# Designing a minibinder for a Knr4/Smi1-like protein

The target is a Knr4/Smi1-like domain-containing protein from Nocardia.

Target sequence: MDDELRARLDWIRGRLAWLRGRVALSARSFDSGDPPWVRLHSFHTWPVRPELLADLEAAMRGTLPRDFRAFLADIGVGAGPYCGVSWVRMVRSAHTACARPFPPGEQGPLGPGSGGGYLVISDVGYGDFIGLIVAGPARGRVVYLGHRRGEWSLGPDFLDYYQSWLNHAAARLDAEARSRPDDPGQWMPGVRGSGPRQVTSRQPGGRSANGGASGVLEQDTTVQPG

Starting binder: SRLKKLQQKYVDLYLKVLDKIKSFEELLEFEKKLNEEHPEMEELTDQYREIKSKKKPGEPLTKEEEEKLEKIVEKAIEIIKKY

This is the structural model for those sequences.
Amino acid sequence: MDDELRARLDWIRGRLAWLRGRVALSARSFDSGDPPWVRLHSFHTWPVRPELLADLEAAMRGTLPRDFRAFLADIGVGAGPYCGVSWVRMVRSAHTACARPFPPGEQGPLGPGSGGGYLVISDVGYGDFIGLIVAGPARGRVVYLGHRRGEWSLGPDFLDYYQSWLNHAAARLDAEARSRPDDPGQWMPGVRGSGPRQVTSRQPGGRSANGGASGVLEQDTTVQPG
Amino acid sequence: SRLKKLQQKYVDLYLKVLDKIKSFEELLEFEKKLNEEHPEMEELTDQYREIKSKKKPGEPLTKEEEEKLEKIVEKAIEIIKKY
């Protein structure tokens, strides 16, 4: 593992620990459309043992992108954008992940041509998912699989996607603390901001009308048992 | 509200379970045990989501909807207490 990757994983670990220490204070203020047991993996992660990573890659008949493999080994499954980083989703999607390359481009229709080349890593809800491209020209980037609208759109490389979520989570907690005038508690300085921004559409070479994955944090979600 | 109190009670109980889980293998064992012993948890999730998905952001729950969600969370509390 090179020094830059190690530094990025160390930053992620520290940020998760910082947020985890604050989840209990903010859990009451983060109401959502999901039941509390979906949210309760917030900022908890569990590293995946090397044997299980090897089993997943065997089931894929391929390899995980280097940075994502290192993330699973060092940080782990659990906390992440939407419903978190889901081991069960990865296992269920493994058999088609490397069967075909994911098509080129920044967006396109969901269909037979986009049925492979990705591993499902997260449940967005309402039938939409976040995938990780494991085969094709966008290998290592996340993809929003927008089944409700019949379209997909590429997001950033996985570590950028995860770090963006952590930054928005920290900014959201900081904004929540400022908006509660009756709370005399002390807040540690976090990411500056007026609050979380909603996901915007994305096009190649610029902002787009497509529902891209940029700024994807909405609710803190975790892997639920069962 | 009573619903928010029940949600917080579940949160507190579940965080105690998470504090006991120290490895990925323990997480998998917990998830397997929960799924085998209480497959109804997934149905409770679906029922909860069904009710909430009909509401716009900020739209208040009806009394009937609130009571249904309270019962769903109460059942989840009784399940998680076993772990």

All structures and outcomes here come from computer predictions of the interface, not from measurements.

## The surfaces around target W37 and W46

Q: Evaluate the binder mutation A76→P, in helix 4: better binder, worse binder, or equivalent?

A: A better binder is predicted, and the mutation is kept. Both alanine and proline rest against target W37, but proline's ring may cover more of the indole. The binder also shifts, adding contacts with target V38 and S42 and a hydrogen bond to W46 while leaving V48, so the gain need not be local.

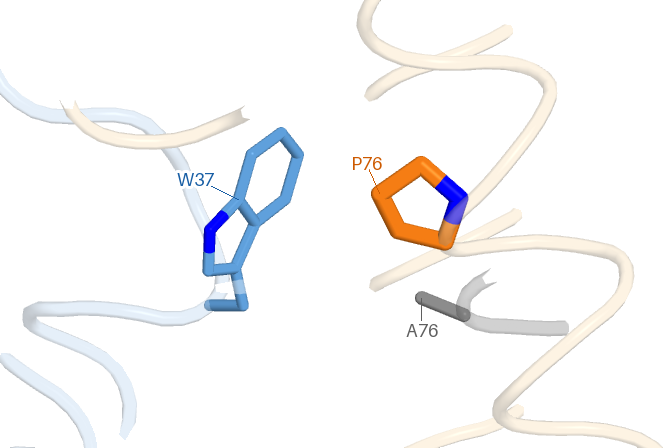
A76→P beside target W37, with the old side chain gray, the new one orange and the target blue. These views use one predicted model apiece and draw its polar contacts as dashes; the text goes by what most predictions agree on, which may be fewer bonds.

Q: If K22→R + L27→E + E31→K, in and just before helix 2, were the only changes, would binding remain the same?

A: No, predicted binding falls sharply, and the mutations are dropped. Beforehand, binder K22 grazes target W46, L27 lies against it, and E31 meets target V216 and L217. The variant cannot be placed reliably. A charge against W46 is a plausible cost, but no single mutation can be blamed.

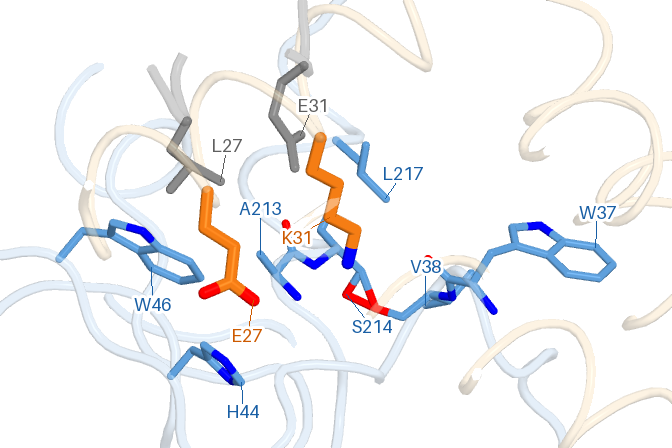
L27→E + E31→K overlaid on the earlier pose, near target W46 and L217.

Q: Does F24→L, in helix 2, disrupt association with the target?

A: No, modelled association improves, and L24 is carried forward. Phenylalanine touches target W46, L52, V77 and W87, whereas leucine touches V48 and W87. The smaller hydrophobic side chain may let the helix settle better: binder L28 now reaches W87, although E25 loses its packing against target R49.

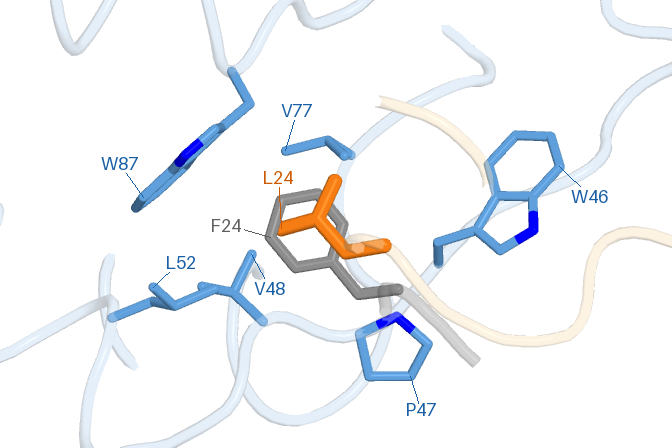
F24→L among target W46, V48, L52, V77 and W87.

## Helix 3 and the target loop around D34

Q: Does T45→N bring stronger binding than the best design so far?

A: No, predicted binding weakens, so T45 stays. Asparagine retains threonine's hydrogen bond to target W37 and its contacts with P35 and V38, and even adds packing on W37. These contacts do not explain the decline, though elsewhere binder Q7 loses touch with target P36.

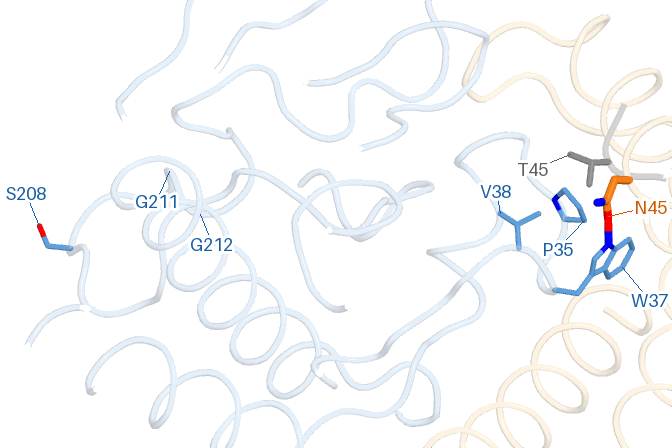
T45→N beside target P35, W37 and V38.

Q: Does Y48→R sacrifice binding strength?

A: Yes, much of the computed strength is lost, and tyrosine stays. Its ring lies along target G33, D34 and P35. Arginine instead touches W37 and forms a salt bridge with D34, but binder R49 loses its own bridge to D34, and the shifted binder gives up packing on target P35 and P36. The mutation seems merely to exchange salt bridges while forfeiting an aromatic surface.

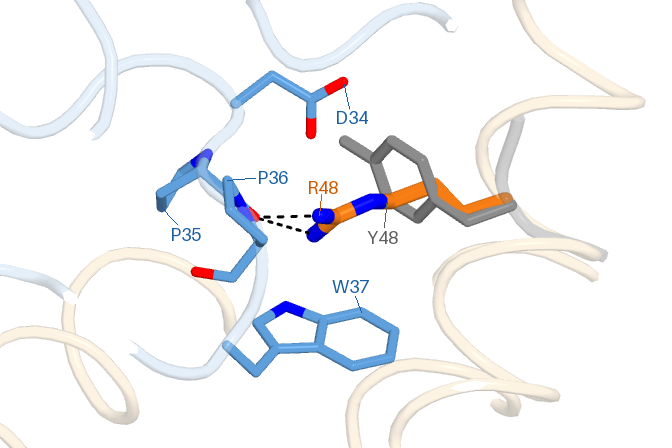
Y48→R near target D34, P35 and W37, with the old binder overlaid on the new pose.

Q: Would L34→F + Y48→W be a step backward?

A: No, the prediction is a step forward, and both are kept. Binder W48 covers target D34, P35 and P36, trading tyrosine's G33 contact for a proline. Aromatic faces suit proline rings, which may explain the gain. Binder position 34, in helix 2, has no consistent contact before or after, but the pose shifts and E25 regains packing on target R49, so the credit cannot be divided.

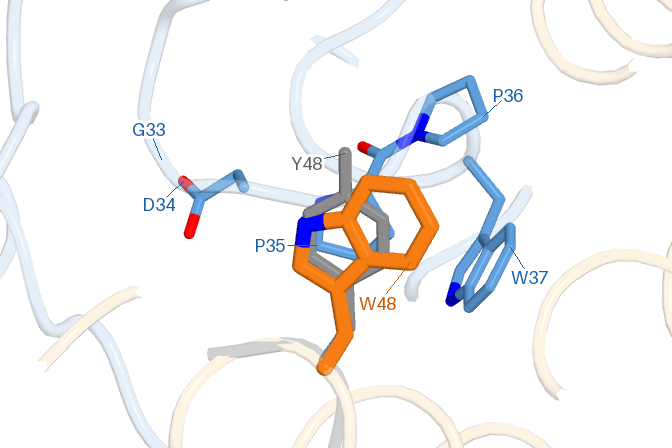
Y48→W along target D34, P35 and P36, with the old binder overlaid on the new pose.

Q: Evaluate K52→R: better, worse, or equivalent?

A: About equivalent in the prediction, so K52 remains. Despite a shift in pose, either side chain leans on target G33. Glycine offers no charged partner, so there may be little to distinguish two long, positive residues.

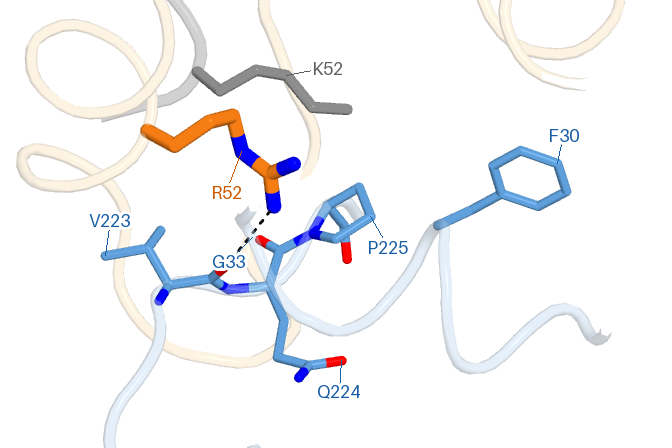
K52→R near target F30 and G33.

## Contacts across the helices and the target's tail

Q: If L27→M + E31→S + D46→E were the only differences from the best design so far, would binding stay the same?

A: No, it is expected to increase, and all three are adopted. In helix 2, M27 keeps leucine's contact with target W46 and adds E218. Binder E31 by now only brushes target G212, whereas S31 meets V216 and E218. Position 46, in binder helix 3, makes no lasting contact either way.

As the pose adjusts, binder L28 and N35 also engage E218, and W48 hydrogen-bonds to the backbone of target D34. A small, neutral serine may make room for the acidic tail, though this trial does not isolate it.

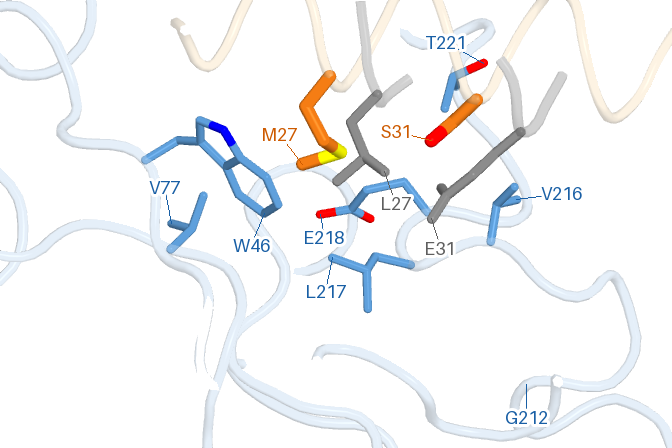
L27→M + E31→S beside target W46, V216 and E218.

Q: Does Q7→D + L24→E + E42→R, spanning helices 1 to 3, disrupt association?

A: Yes, modelled association suffers badly, and none is kept. Binder D7 retains target F30 and P36 and adds a salt bridge to R39. Binder E24 leaves target V48 and hydrogen-bonds to S86 and the W87 backbone, while binder position 42 loses target A213 and S214. Packing on target W46 and R49 also diminishes. The new polar bonds may not repay these losses and the cost of a charge in a hydrophobic patch.

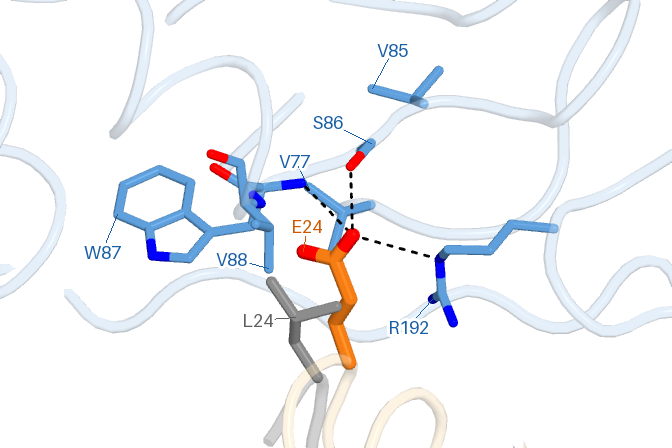
L24→E near target V77, S86 and W87, with the old binder overlaid on the new pose.

Q: Does S23→L + W48→I + P76→Y bring about stronger binding?

A: No, predicted binding is far weaker, and the set is discarded. Binder S23, in a loop, only skims target W46, but W48 and P76 both hold the target loop from D34 to W37. No dependable pose emerges for the variant. Removing a broad ring while crowding W37 could be responsible, but that is conjecture.

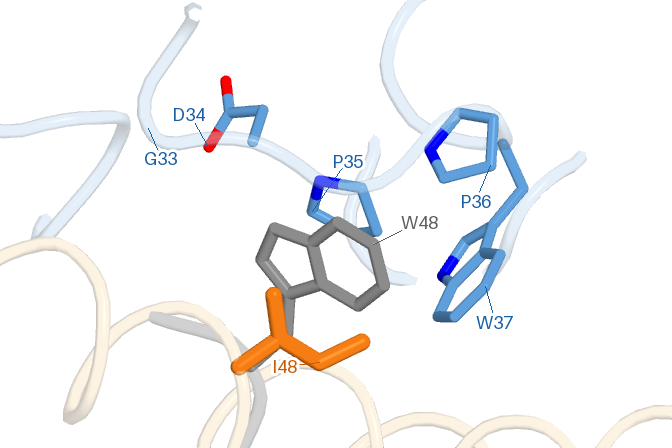
W48→I overlaid on the earlier pose, beside target D34, P35 and P36.

Q: Does M27→F + N35→L, in helix 2, sacrifice strength?

A: Yes, computed strength drops steeply, so neither is retained. Binder F27 still meets target W46 but loses E218. Binder L35 touches target G215 and V216, but its side chain cannot make asparagine's hydrogen bonds to S214 and the E218 backbone. Binder L28 and S31 also let go of E218, suggesting that hydrophobic bulk is a poor substitute for this arrangement.

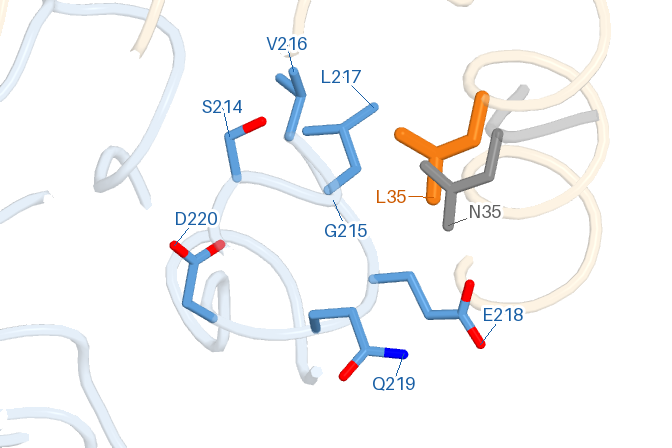
N35→L against target S214, G215, V216 and E218.

## Helices 1 and 2 at the interface

Q: Would V11→A + L24→M set this binder back?

A: Yes, predicted binding worsens, and both are dropped. Binder position 11 is marginal to the interface with either residue. Binder M24 keeps target V48 and W87 and adds V77, while binder L18 loses target W46. Leucine's compact shape may fit better, although V11→A could also contribute.

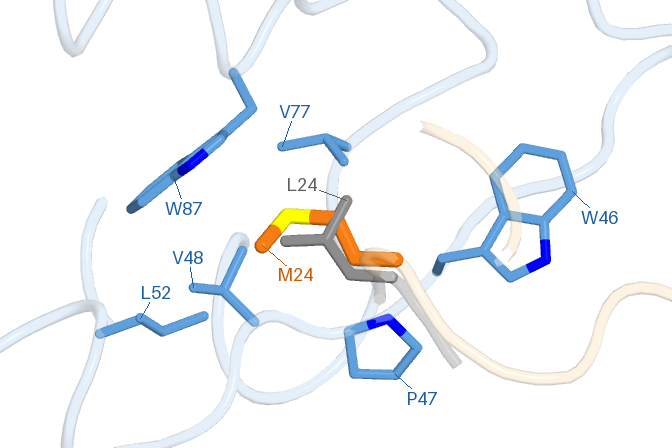
L24→M among target V48, V77 and W87.

Q: Evaluate F34→M: is the binder better, worse, or equivalent?

A: Worse, as modelled, so F34 stays. Although it had no consistent partner when introduced, F34 now rests on target V216. Methionine does too, so the contacts leave the difference unexplained. A rigid ring may offer a firmer surface than a flexible chain.

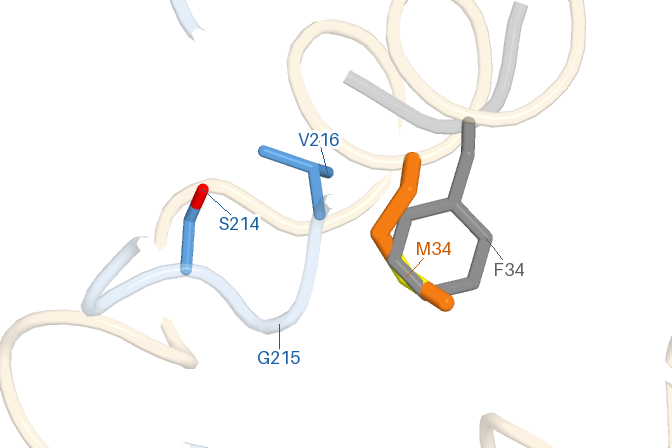
F34→M beside target S214, G215 and V216.

Q: With E25→L as the only difference, would binding remain the same?

A: No, a large decrease is predicted, and E25 is retained. Glutamate lies against target R49 and forms a salt bridge with it. Leucine loses both interactions and scarcely reaches target L52. With no other contacts changing, the charge pair is the likely reason.

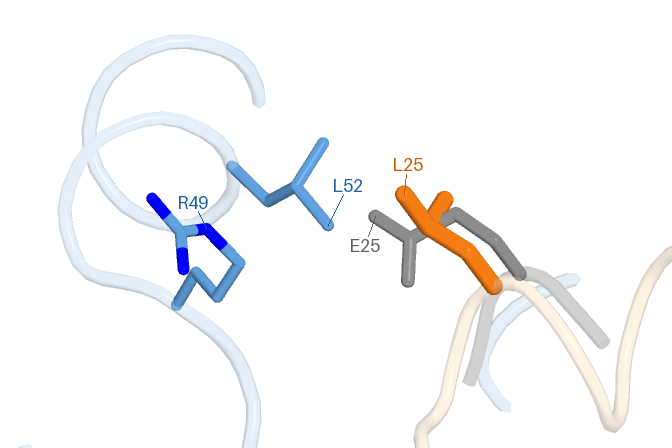
E25→L near target R49 and L52.

Q: Does Y14→M + L15→F, in helix 1, disrupt association?

A: No, predicted association is about the same, and the best design so far stands. Binder M14 keeps target L40 and adds V216, but lacks tyrosine's hydrogen bond to the G215 backbone. Binder F15 firms up leucine's glancing contacts with target V23, S42 and H44 and adds R20. Binder N35 also loses its bond to target E218, so extra packing may simply offset lost hydrogen bonds.

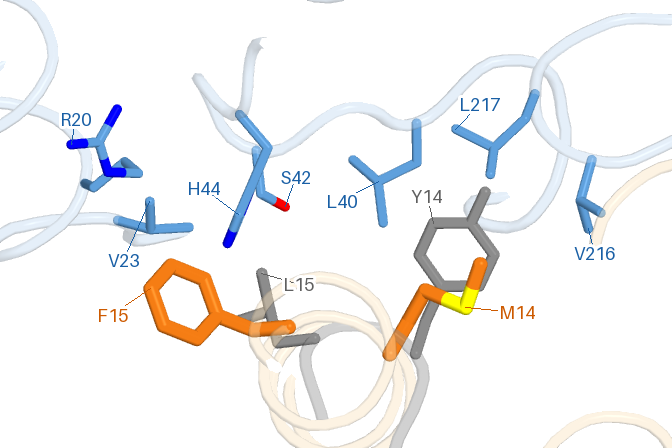
Y14→M + L15→F near target R20, V23, L40, H44 and V216.

## The whole interface

The best design carries F24→L + L27→M + E31→S + L34→F + D46→E + Y48→W + A76→P and is predicted to bind far better than the start.

Final sequence: SRLKKLQQKYVDLYLKVLDKIKSLEEMLEFSKKFNEEHPEMEELTEQWREIKSKKKPGEPLTKEEEEKLEKIVEKPIEIIKKY

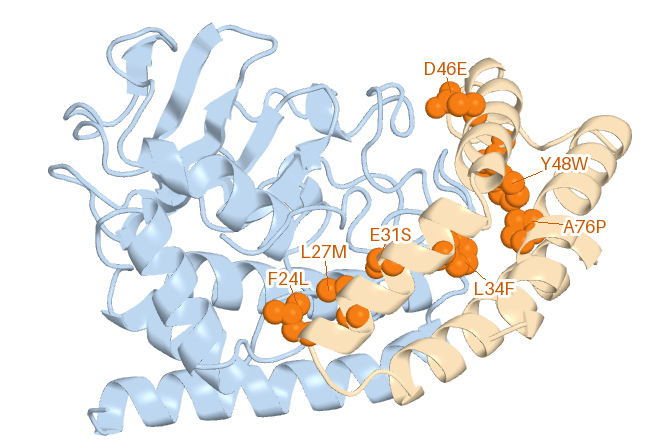
The final complex, with the target pale blue, the binder pale orange and mutated side chains as orange spheres.

Along the target loop from D34 to W37, the predictions favor a broad aromatic at binder position 48, threonine at 45 and proline at 76, with binder R49 paired to D34. Around target W46, V48 and W87, they favor hydrophobic packing from binder L18, I21, M27 and a compact L24, beside a glutamate at 25 for target R49. For the target's tail, they favor a small residue at binder position 31, phenylalanine at 34 and hydrogen-bonding asparagine at 35, although 31 and 35 change only alongside other mutations.

The predictions most clearly disfavor losing the salt bridge at binder position 25 or putting arginine at 48. Combined mutations also caution against charges at 24 and 27, and against trading the tail's hydrogen bonds for hydrophobic bulk.